Tuning a nanobody against a U-box protein

Target, a U-box domain-containing protein from Streblomastix strix (possibly just one domain of it): MDPTREECERLQLLCGATHMIMVRPFKAPNGKYYDFINIQNYLGSKNSKAPDGSKLSMRDLKLDEDKQMEIQVFVMEHPNHPLIPKDYHEQMARLMK

Starting nanobody, numbered sequentially rather than by an antibody scheme: QVQLQESGGGLVQAGGSLRLSCAASGSTSGIVNIDWDRQAPGKQRELVATIYSNGFINYADSVKGRFTISRDNAKNTVYLQMNSLKPEDTAVYYCNALYLDSRDELYDYWGQGTQVTVSS

Computed backbone of the complex, before any changes:
């Protein structure tokens, strides 16, 4: 019924820091995806070291608008998916106005 | 748009101290972080310190324990306190604001720089 965690990982829907579905998917130069708020917190707390051990700066990240749309469609199709952050809709509401 | 103005540079003896200021103006609510970078003649620009909007702070290994970054939100100003200065710290110091706009695009805004010269 709902896609497994493995399927979500294959589709690159999950943040590399929290392993939860992303609200604002930013792509690093090595192709990994991070949710903006979560990678900001992670890099700040880990002296600019990404979860994979590499050095990463927030300036190296780029919003992936196609991935963001893909995630929004996924959430519409699977609104109770356990990997959706509890505050997903609150975060989306703040972004929209 | 964000505008940045650095100040506080100058000539100082090795072992001495300086405090740099980076005053931000304009649309500052979208600032993600403020960095201090430095560039010595003939070298590439290097990151020195970062202060994030959420309060976390990072330092380059070469300055850790000697430099302190801080922020006064009421003045929209970030400071770099530089202690135990070495000739190797001689450079132009730039502040940089990483800004996230309403379309979630990241932009860099740079100040014009302030010269720090550490004599031996």

The site includes a hydrophobic patch (target Phe26, Phe36, Met58, Leu61 and Leu63), with target Arg24 and Arg59 nearby, and a more polar helix and loop running from target Gln40 to Lys46. The nanobody starts with CDR3 on the patch, CDR2 on the polar stretch and CDR1 bridging the two. Every structure and binding outcome here is computed, not measured. Each mutant is compared with the baseline, the best design so far, and all substitutions are in the nanobody.

1. Q: Which way does Asn33→Phe move binding? A: Upward, in the prediction. In CDR1, Asn33 only grazes target Met58, whereas the ring rests against both Met58 and Arg59. That added burial probably outweighs lost contacts, including a backbone hydrogen bond from binder Val32 to target Gln40. This mutant becomes the baseline.

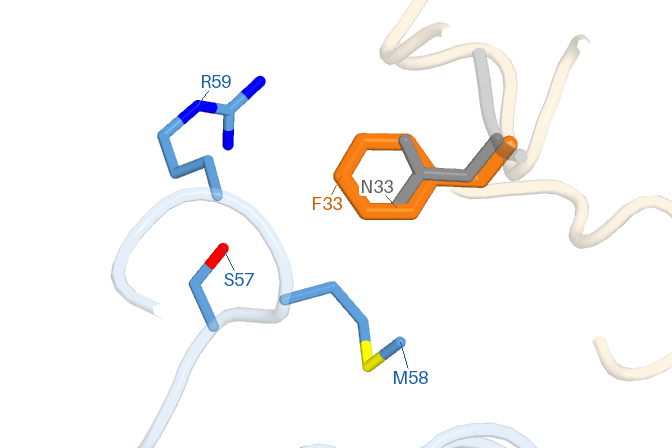
Asn33→Phe beside target Met58 and Arg59, with the old side chain gray, the new one orange and target residues blue. The close-ups each come from a single predicted structure, whose polar contacts are dashed; the text goes by what most predictions agree on, which may be fewer bonds.

2. Q: Would Asn54→Thr/Phe56→Leu/Asn96→Glu compromise the nanobody's hold? A: Yes, severely, according to the model. In the baseline, CDR2's Asn54 hydrogen-bonds to target Asn41, Phe56 covers target Gly44 and Ser45, and CDR3's Asn96 hydrogen-bonds to target Arg59. The mutant cannot be placed reliably, so no single substitution can be blamed.

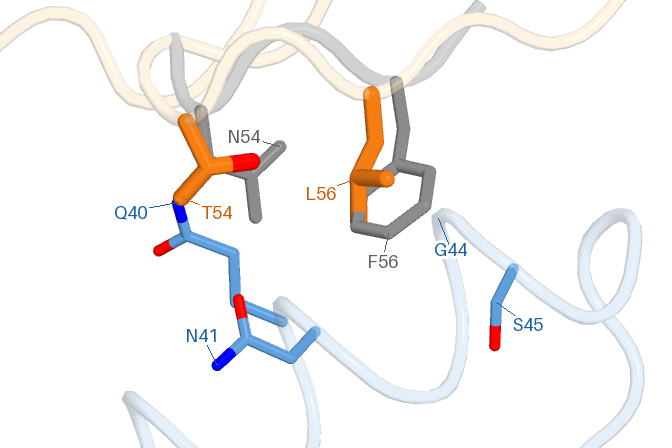
Phe56→Leu and Asn54→Thr near target Gln40, Asn41, Gly44 and Ser45.

3. Q: Should we expect Val32→Met/Asp104→Ile to improve the binder? A: No, expect a steep decline. Val32 in CDR1 touches target Phe36, while Asp104 in CDR3 forms a salt bridge with target Arg24. Isoleucine cannot keep that bridge and methionine may crowd its neighbours, but no dependable pose emerges to test either idea.

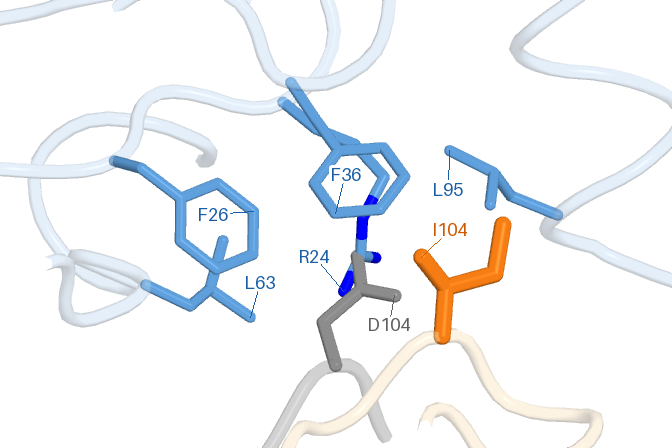
Asp104→Ile near target Arg24, Phe26 and Leu63.

4. Q: Is binding gained or reduced with Asn54→Leu/Phe56→Leu/Asn96→Val? A: Greatly reduced, by prediction. Hydrocarbon side chains cannot reproduce the asparagines' hydrogen bonds to target Asn41 and Arg59, and the ring over target Gly44 and Ser45 goes too. The pose is again uncertain, leaving the cause unresolved.

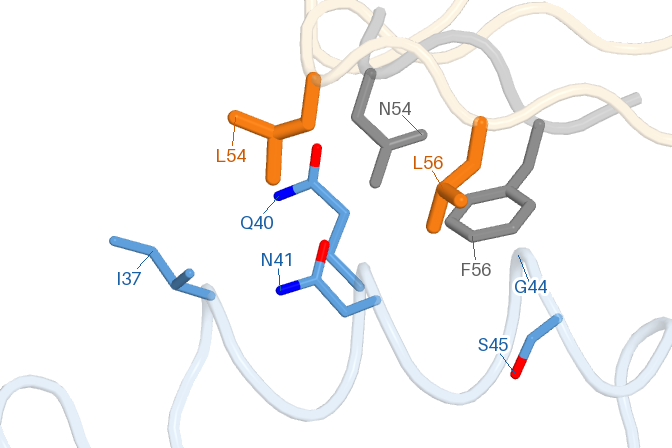
Phe56→Leu and Asn54→Leu near target Gln40, Asn41, Gly44 and Ser45.

5. Q: Would skipping Phe56→Arg mean missing a better binder? A: No, predicted binding falls sharply. Arginine leaves target Gly44 and Ser45 to lie against Asn41 and hydrogen-bond to the backbone of Gln40 and Leu43. Binder Asp35 switches its salt bridge from target Arg59 to Lys46, and binder Phe33 moves from target Arg59 to Ser45. In this setting, the rearrangement apparently costs more than it returns.

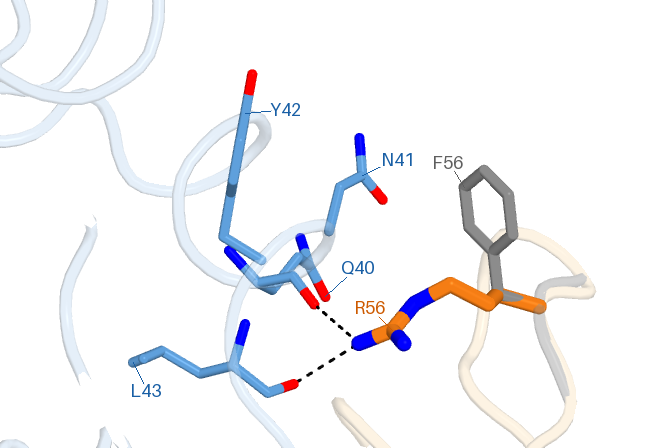
Phe56→Arg near target Gln40, Asn41 and Leu43, with the old binder laid onto the new pose.

6. Q: In which direction does Leu100→Gln shift binding? A: Far downward, as modelled. CDR3's Leu100 sits against target Phe26 and Phe36, and with glutamine no trustworthy pose is found. A polar amide is probably a poor partner for these rings, since burying it means shedding water with little compensation.

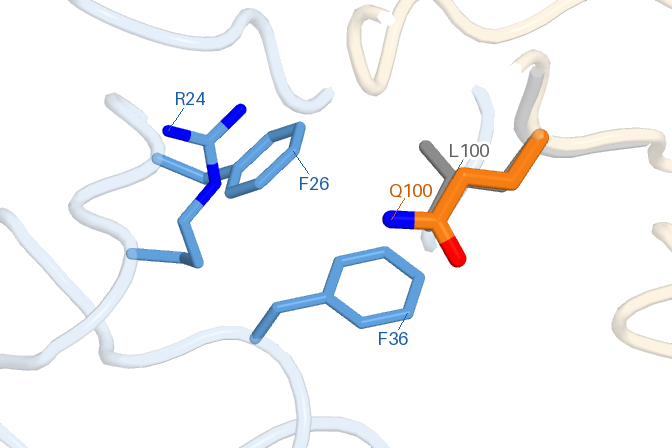
Leu100→Gln near target Arg24, Phe26 and Phe36.

7. Q: Is Tyr52→Ile/Phe56→His likely to loosen the grip? A: Yes, the predicted loss is large. CDR2's Tyr52 lies on target Gln40 and Gly44, and Phe56 on Gly44 and Ser45. Broad rings suit the exposed backbone at a glycine, so shrinking both may remove support, though the mutant's placement is too uncertain to confirm it.

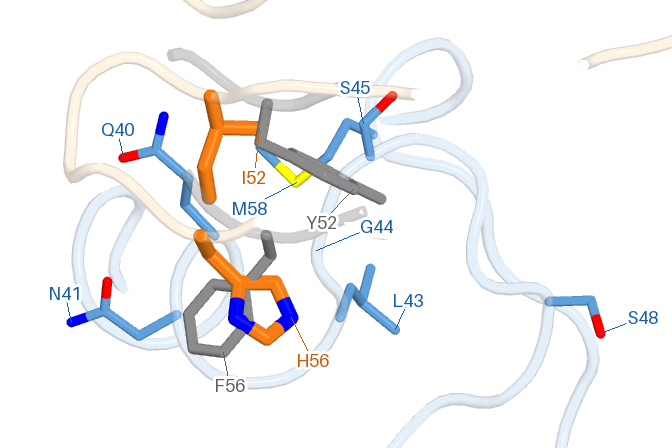
Phe56→His and Tyr52→Ile near target Gln40, Gly44 and Ser45.

8. Q: If we introduce Tyr52→Trp/Leu100→Ile, should the binder improve? A: Yes, improvement is expected. Tryptophan keeps tyrosine's contacts with target Gln40 and Gly44 and extends to Leu43 and Met58. Isoleucine meets target Phe26 and Phe36 as leucine did. The wider ring is a plausible source of the gain, though neither substitution is tested alone. Both enter the baseline.

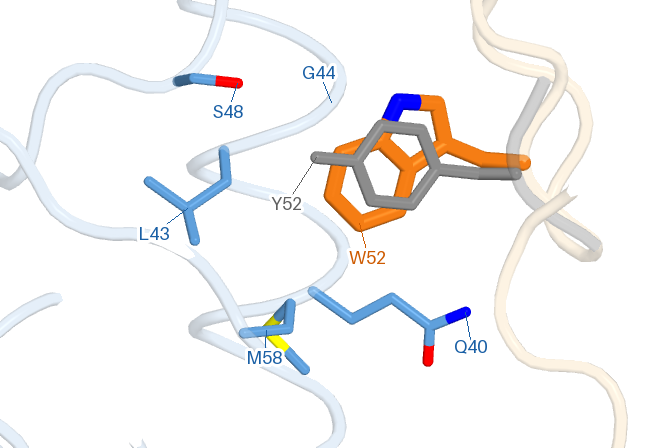
Tyr52→Trp among target Gln40, Leu43, Gly44 and Met58.

9. Q: Does Phe56→Leu add to binding or subtract from it? A: It is predicted to subtract. Phenylalanine now spans target Asn41, Gly44 and Ser45, while leucine reaches Asn41 and Gly44 but misses Ser45. The smaller, branched side chain seems to cover this surface less well.

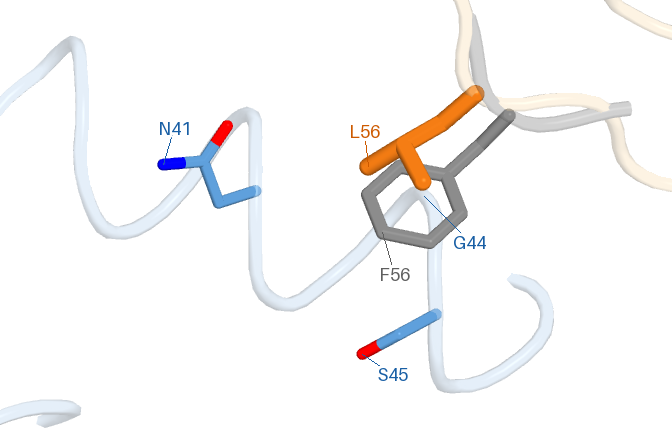
Phe56→Leu beside target Asn41, Gly44 and Ser45.

10. Q: Would passing over Phe56→Arg/Asp104→Gly/Leu106→Phe cost us a better binder? A: Yes, it is predicted to bind better. In CDR3, Leu106 touches target Phe36 and Leu61, and phenylalanine adds Phe26, Met58 and Arg59. Gly104 gives up the salt bridge to target Arg24. Arg56 again bonds to the backbone of target Gln40 and Leu43, while binder Asp35 engages target Ser45 and Lys46. Arginine alone fared badly in mutant 5, so its value seems to depend on the accompanying substitutions, the newer baseline or both. All three are carried forward.

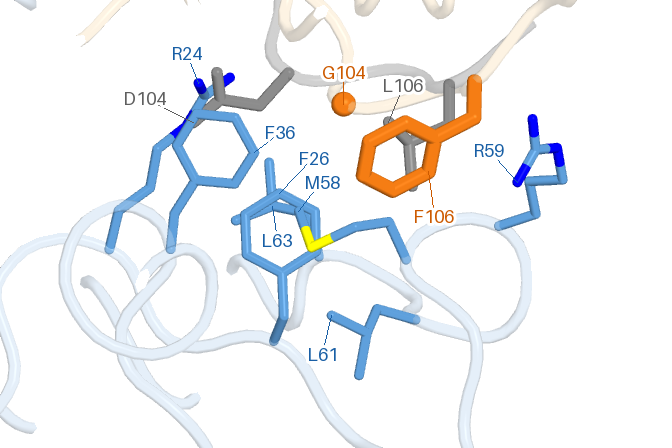
Leu106→Phe and Asp104→Gly near target Arg24, Phe26, Phe36, Met58 and Leu61.

11. Q: Which way does binding go with Phe33→Tyr/Arg103→Lys/Asp108→Glu? A: Downward, in the model. Tyr33 adds a hydrogen bond to the backbone of target Ser45, and CDR3's position 103 stays marginal. Glu108, also in CDR3, keeps the salt bridge to target Arg59 but loses aspartate's close fit against it. Framework Leu47 slips off target Lys46. These losses may outweigh the new bond.

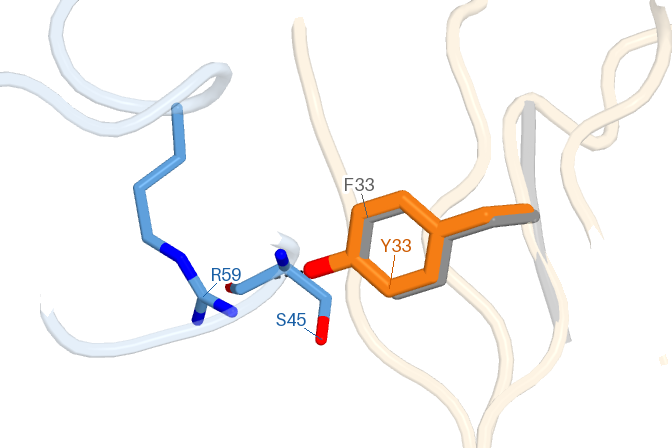
Phe33→Tyr near target Ser45 and Arg59.

12. Q: Would Arg56→Asn/Gly104→Asp/Phe106→Leu weaken the hold? A: Yes, the model has it weakening greatly. Asp104 recovers the salt bridge to target Arg24, but Leu106 retains only target Leu61 from the ring's broad footprint. Asn56 bonds to the backbone of target Gly44 instead of Gln40 and Leu43, and binder Asp35 returns from target Lys46 to Arg59. The recovered bridge apparently cannot offset the rest.

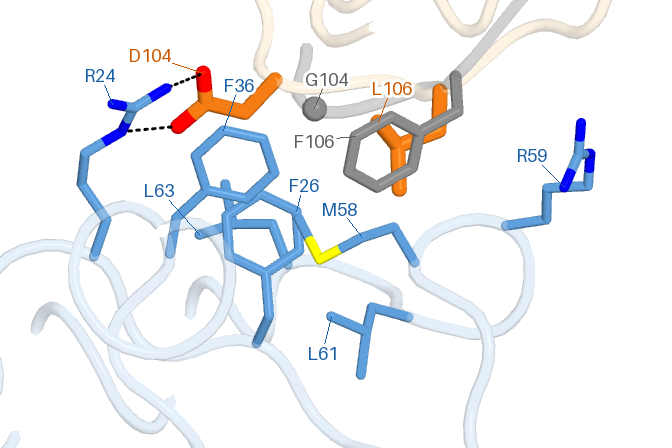
Phe106→Leu and Gly104→Asp near target Arg24, Phe26, Phe36, Met58 and Leu61.

13. Q: Can we expect an improvement from Phe33→Leu/Glu105→Asp? A: No, expect no meaningful change. Leucine leans on target Ser45 as phenylalanine does, suggesting that a ring is dispensable here. CDR3's Glu105 only brushes target Lys62, so little is lost when aspartate makes no lasting contact. The baseline stays.

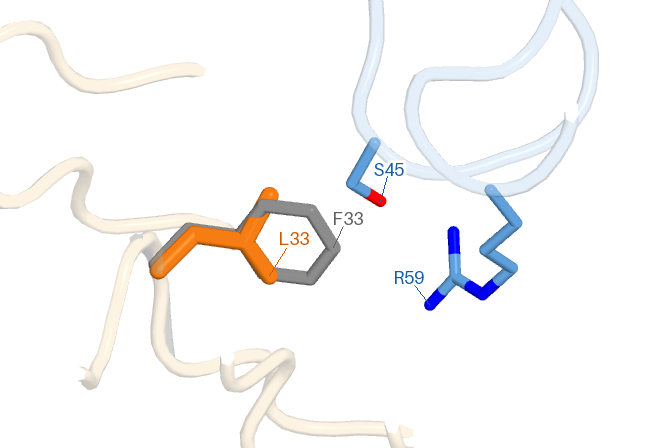
Phe33→Leu near target Ser45 and Arg59.

14. Q: Is binding gained or lost with Phe33→Val/Gly104→Leu/Phe106→Trp? A: Some predicted binding is lost. Val33 still touches target Ser45, and Leu104 picks up target Leu63. Trp106 hydrogen-bonds to the backbone of target Met58 and Leu61, but no longer nestles against Phe26 or Leu61. The larger ring may fit less well, although its effect is not isolated.

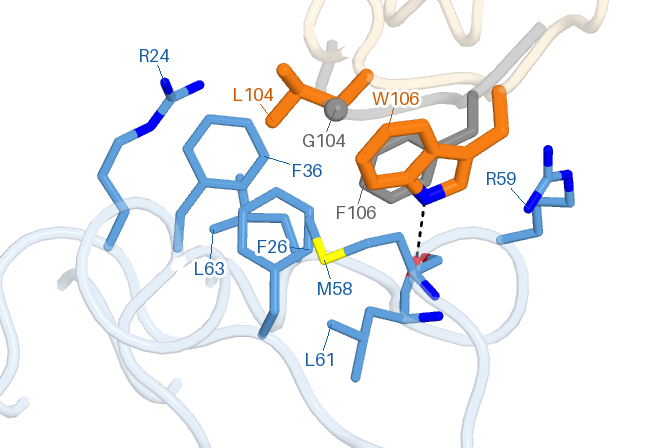
Phe106→Trp and Gly104→Leu near target Phe26, Met58, Leu61 and Leu63.

15. Q: If we drop Arg56→Asn from the panel, do we miss a better binder? A: No, computed binding declines. Asparagine merely rests on target Gly44, giving up arginine's contact with Asn41 and its backbone bonds to Gln40 and Leu43. Binder Asn96 also loses a hydrogen bond to target Lys46. On this baseline, arginine's reach and hydrogen-bond donors appear useful.

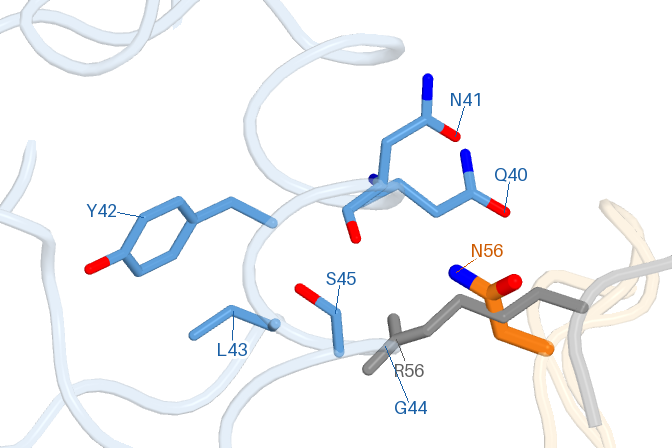
Arg56→Asn near target Gln40, Asn41, Leu43 and Gly44.

16. Q: What direction does binding take with Asp35→Gly/Asp101→Glu? A: Downward, by prediction. Glycine removes CDR1's hydrogen bond to target Ser45 and salt bridge to Lys46, and binder Asn96 loses that lysine too. CDR3's position 101 only skims target Arg24 either way, making the loss of Asp35 the likelier cause.

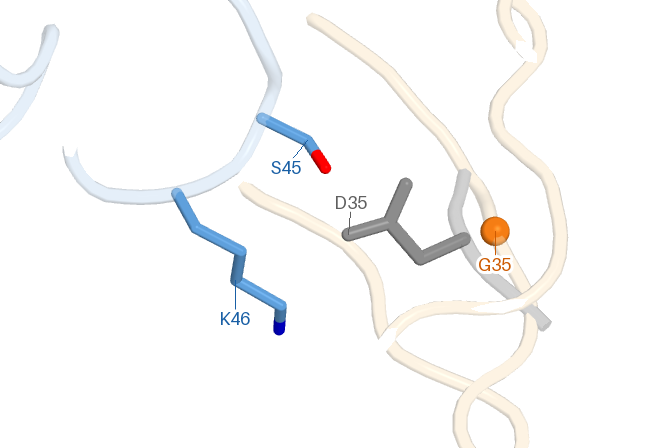
Asp35→Gly beside target Ser45 and Lys46.

17. Q: Would Phe33→Glu/Arg56→Asn/Glu105→Arg compromise the grip? A: Yes, heavily, as modelled. Glu33 trades contact with target Ser45 for a salt bridge to Arg59, Asn56 hardly reaches target Asn41, and Arg105 finds no steady partner. Binder Asp35 and Asn96 turn to target Arg59, while Asp35 and framework Asp37 lose target Lys46. The drop exceeds that of Arg56→Asn alone, perhaps because the new acid pulls the polar network away from the lysine.

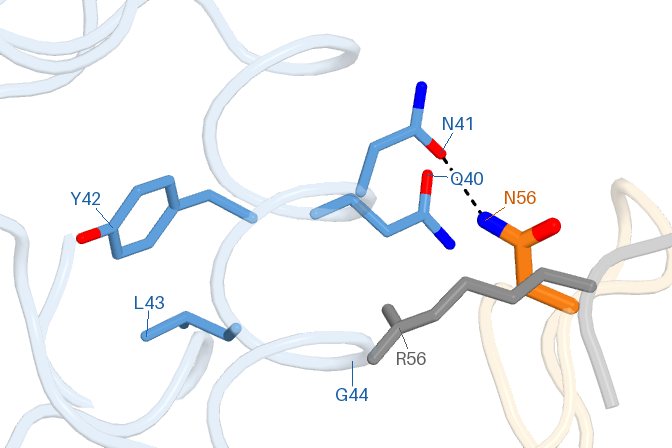
Arg56→Asn near target Gln40, Asn41, Leu43 and Gly44.

18. Q: Should Thr50→Ser give a better binder? A: No, predicted binding is about the same. CDR2's Thr50 touches and hydrogen-bonds to target Ser45, whereas serine is only just in contact. That interaction seems to matter little, and the baseline keeps threonine.

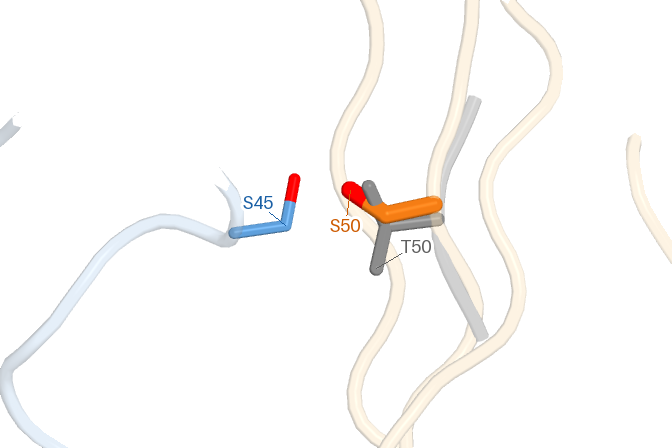
Thr50→Ser beside target Ser45.

19. Q: Does Arg56→Ile/Gly104→Asp raise or lower binding? A: It lowers it greatly in the prediction. Ile56 sits on target Gly44 and cannot make arginine's backbone bonds. Asp104 regains target Arg24 and binder Asn96 bonds to target Arg59, but binder Phe33 and Asp35 lose target Ser45, and Asp35 loses Lys46. As in mutant 12, the Arg24 bridge does not appear to compensate.

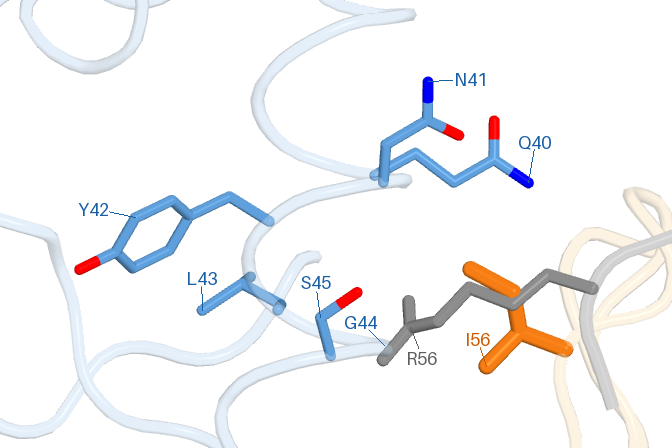
Arg56→Ile near target Gln40, Asn41, Leu43 and Gly44.

The best design overall is mutant 10, carrying Asn33→Phe/Tyr52→Trp/Phe56→Arg/Leu100→Ile/Asp104→Gly/Leu106→Phe. It is predicted to bind far better than the start, with a confidently modelled interface.

Final sequence: QVQLQESGGGLVQAGGSLRLSCAASGSTSGIVFIDWDRQAPGKQRELVATIWSNGRINYADSVKGRFTISRDNAKNTVYLQMNSLKPEDTAVYYCNALYIDSRGEFYDYWGQGTQVTVSS

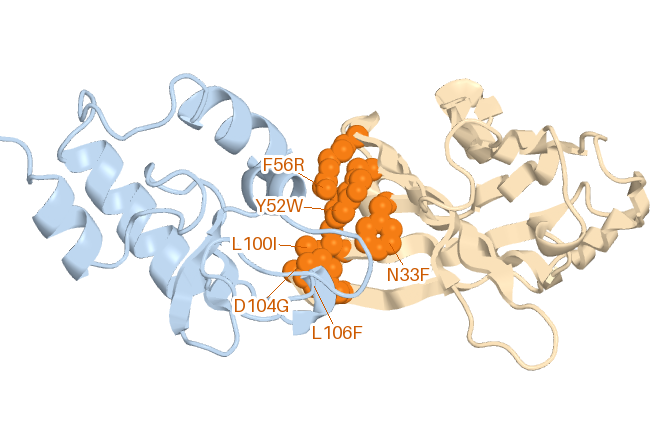
The whole final complex, with the target pale blue, the binder pale orange and side chains that differ from the start as orange spheres.

So what does this target want? On its hydrophobic patch, the predictions favor nonpolar CDR3 side chains: leucine or isoleucine at binder position 100 against target Phe26 and Phe36, and Phe106 spanning the patch, with Leu98 alongside. Binder Asp108 pairs with target Arg59, while the best design does without a salt bridge to target Arg24.

On the polar stretch, the predictions favor a broad ring, binder Trp52, over target Gln40 to Ser45, and acids at binder positions 35 and 37 facing target Lys46, supported by binder Asn96. Binder Arg56 supplies hydrogen bonds to the target backbone, but is favored only alongside the later substitutions. Position 33 appears to suit a sizeable hydrophobic residue, and positions 50 and 105 tolerate conservative changes.

The predictions argue against glutamine at binder position 100, a shorter side chain at 56, and combinations that strip the acids away from target Lys46. Several mutants gain a hydrogen bond or salt bridge and still lose predicted binding, so each new contact has to be weighed against what it displaces.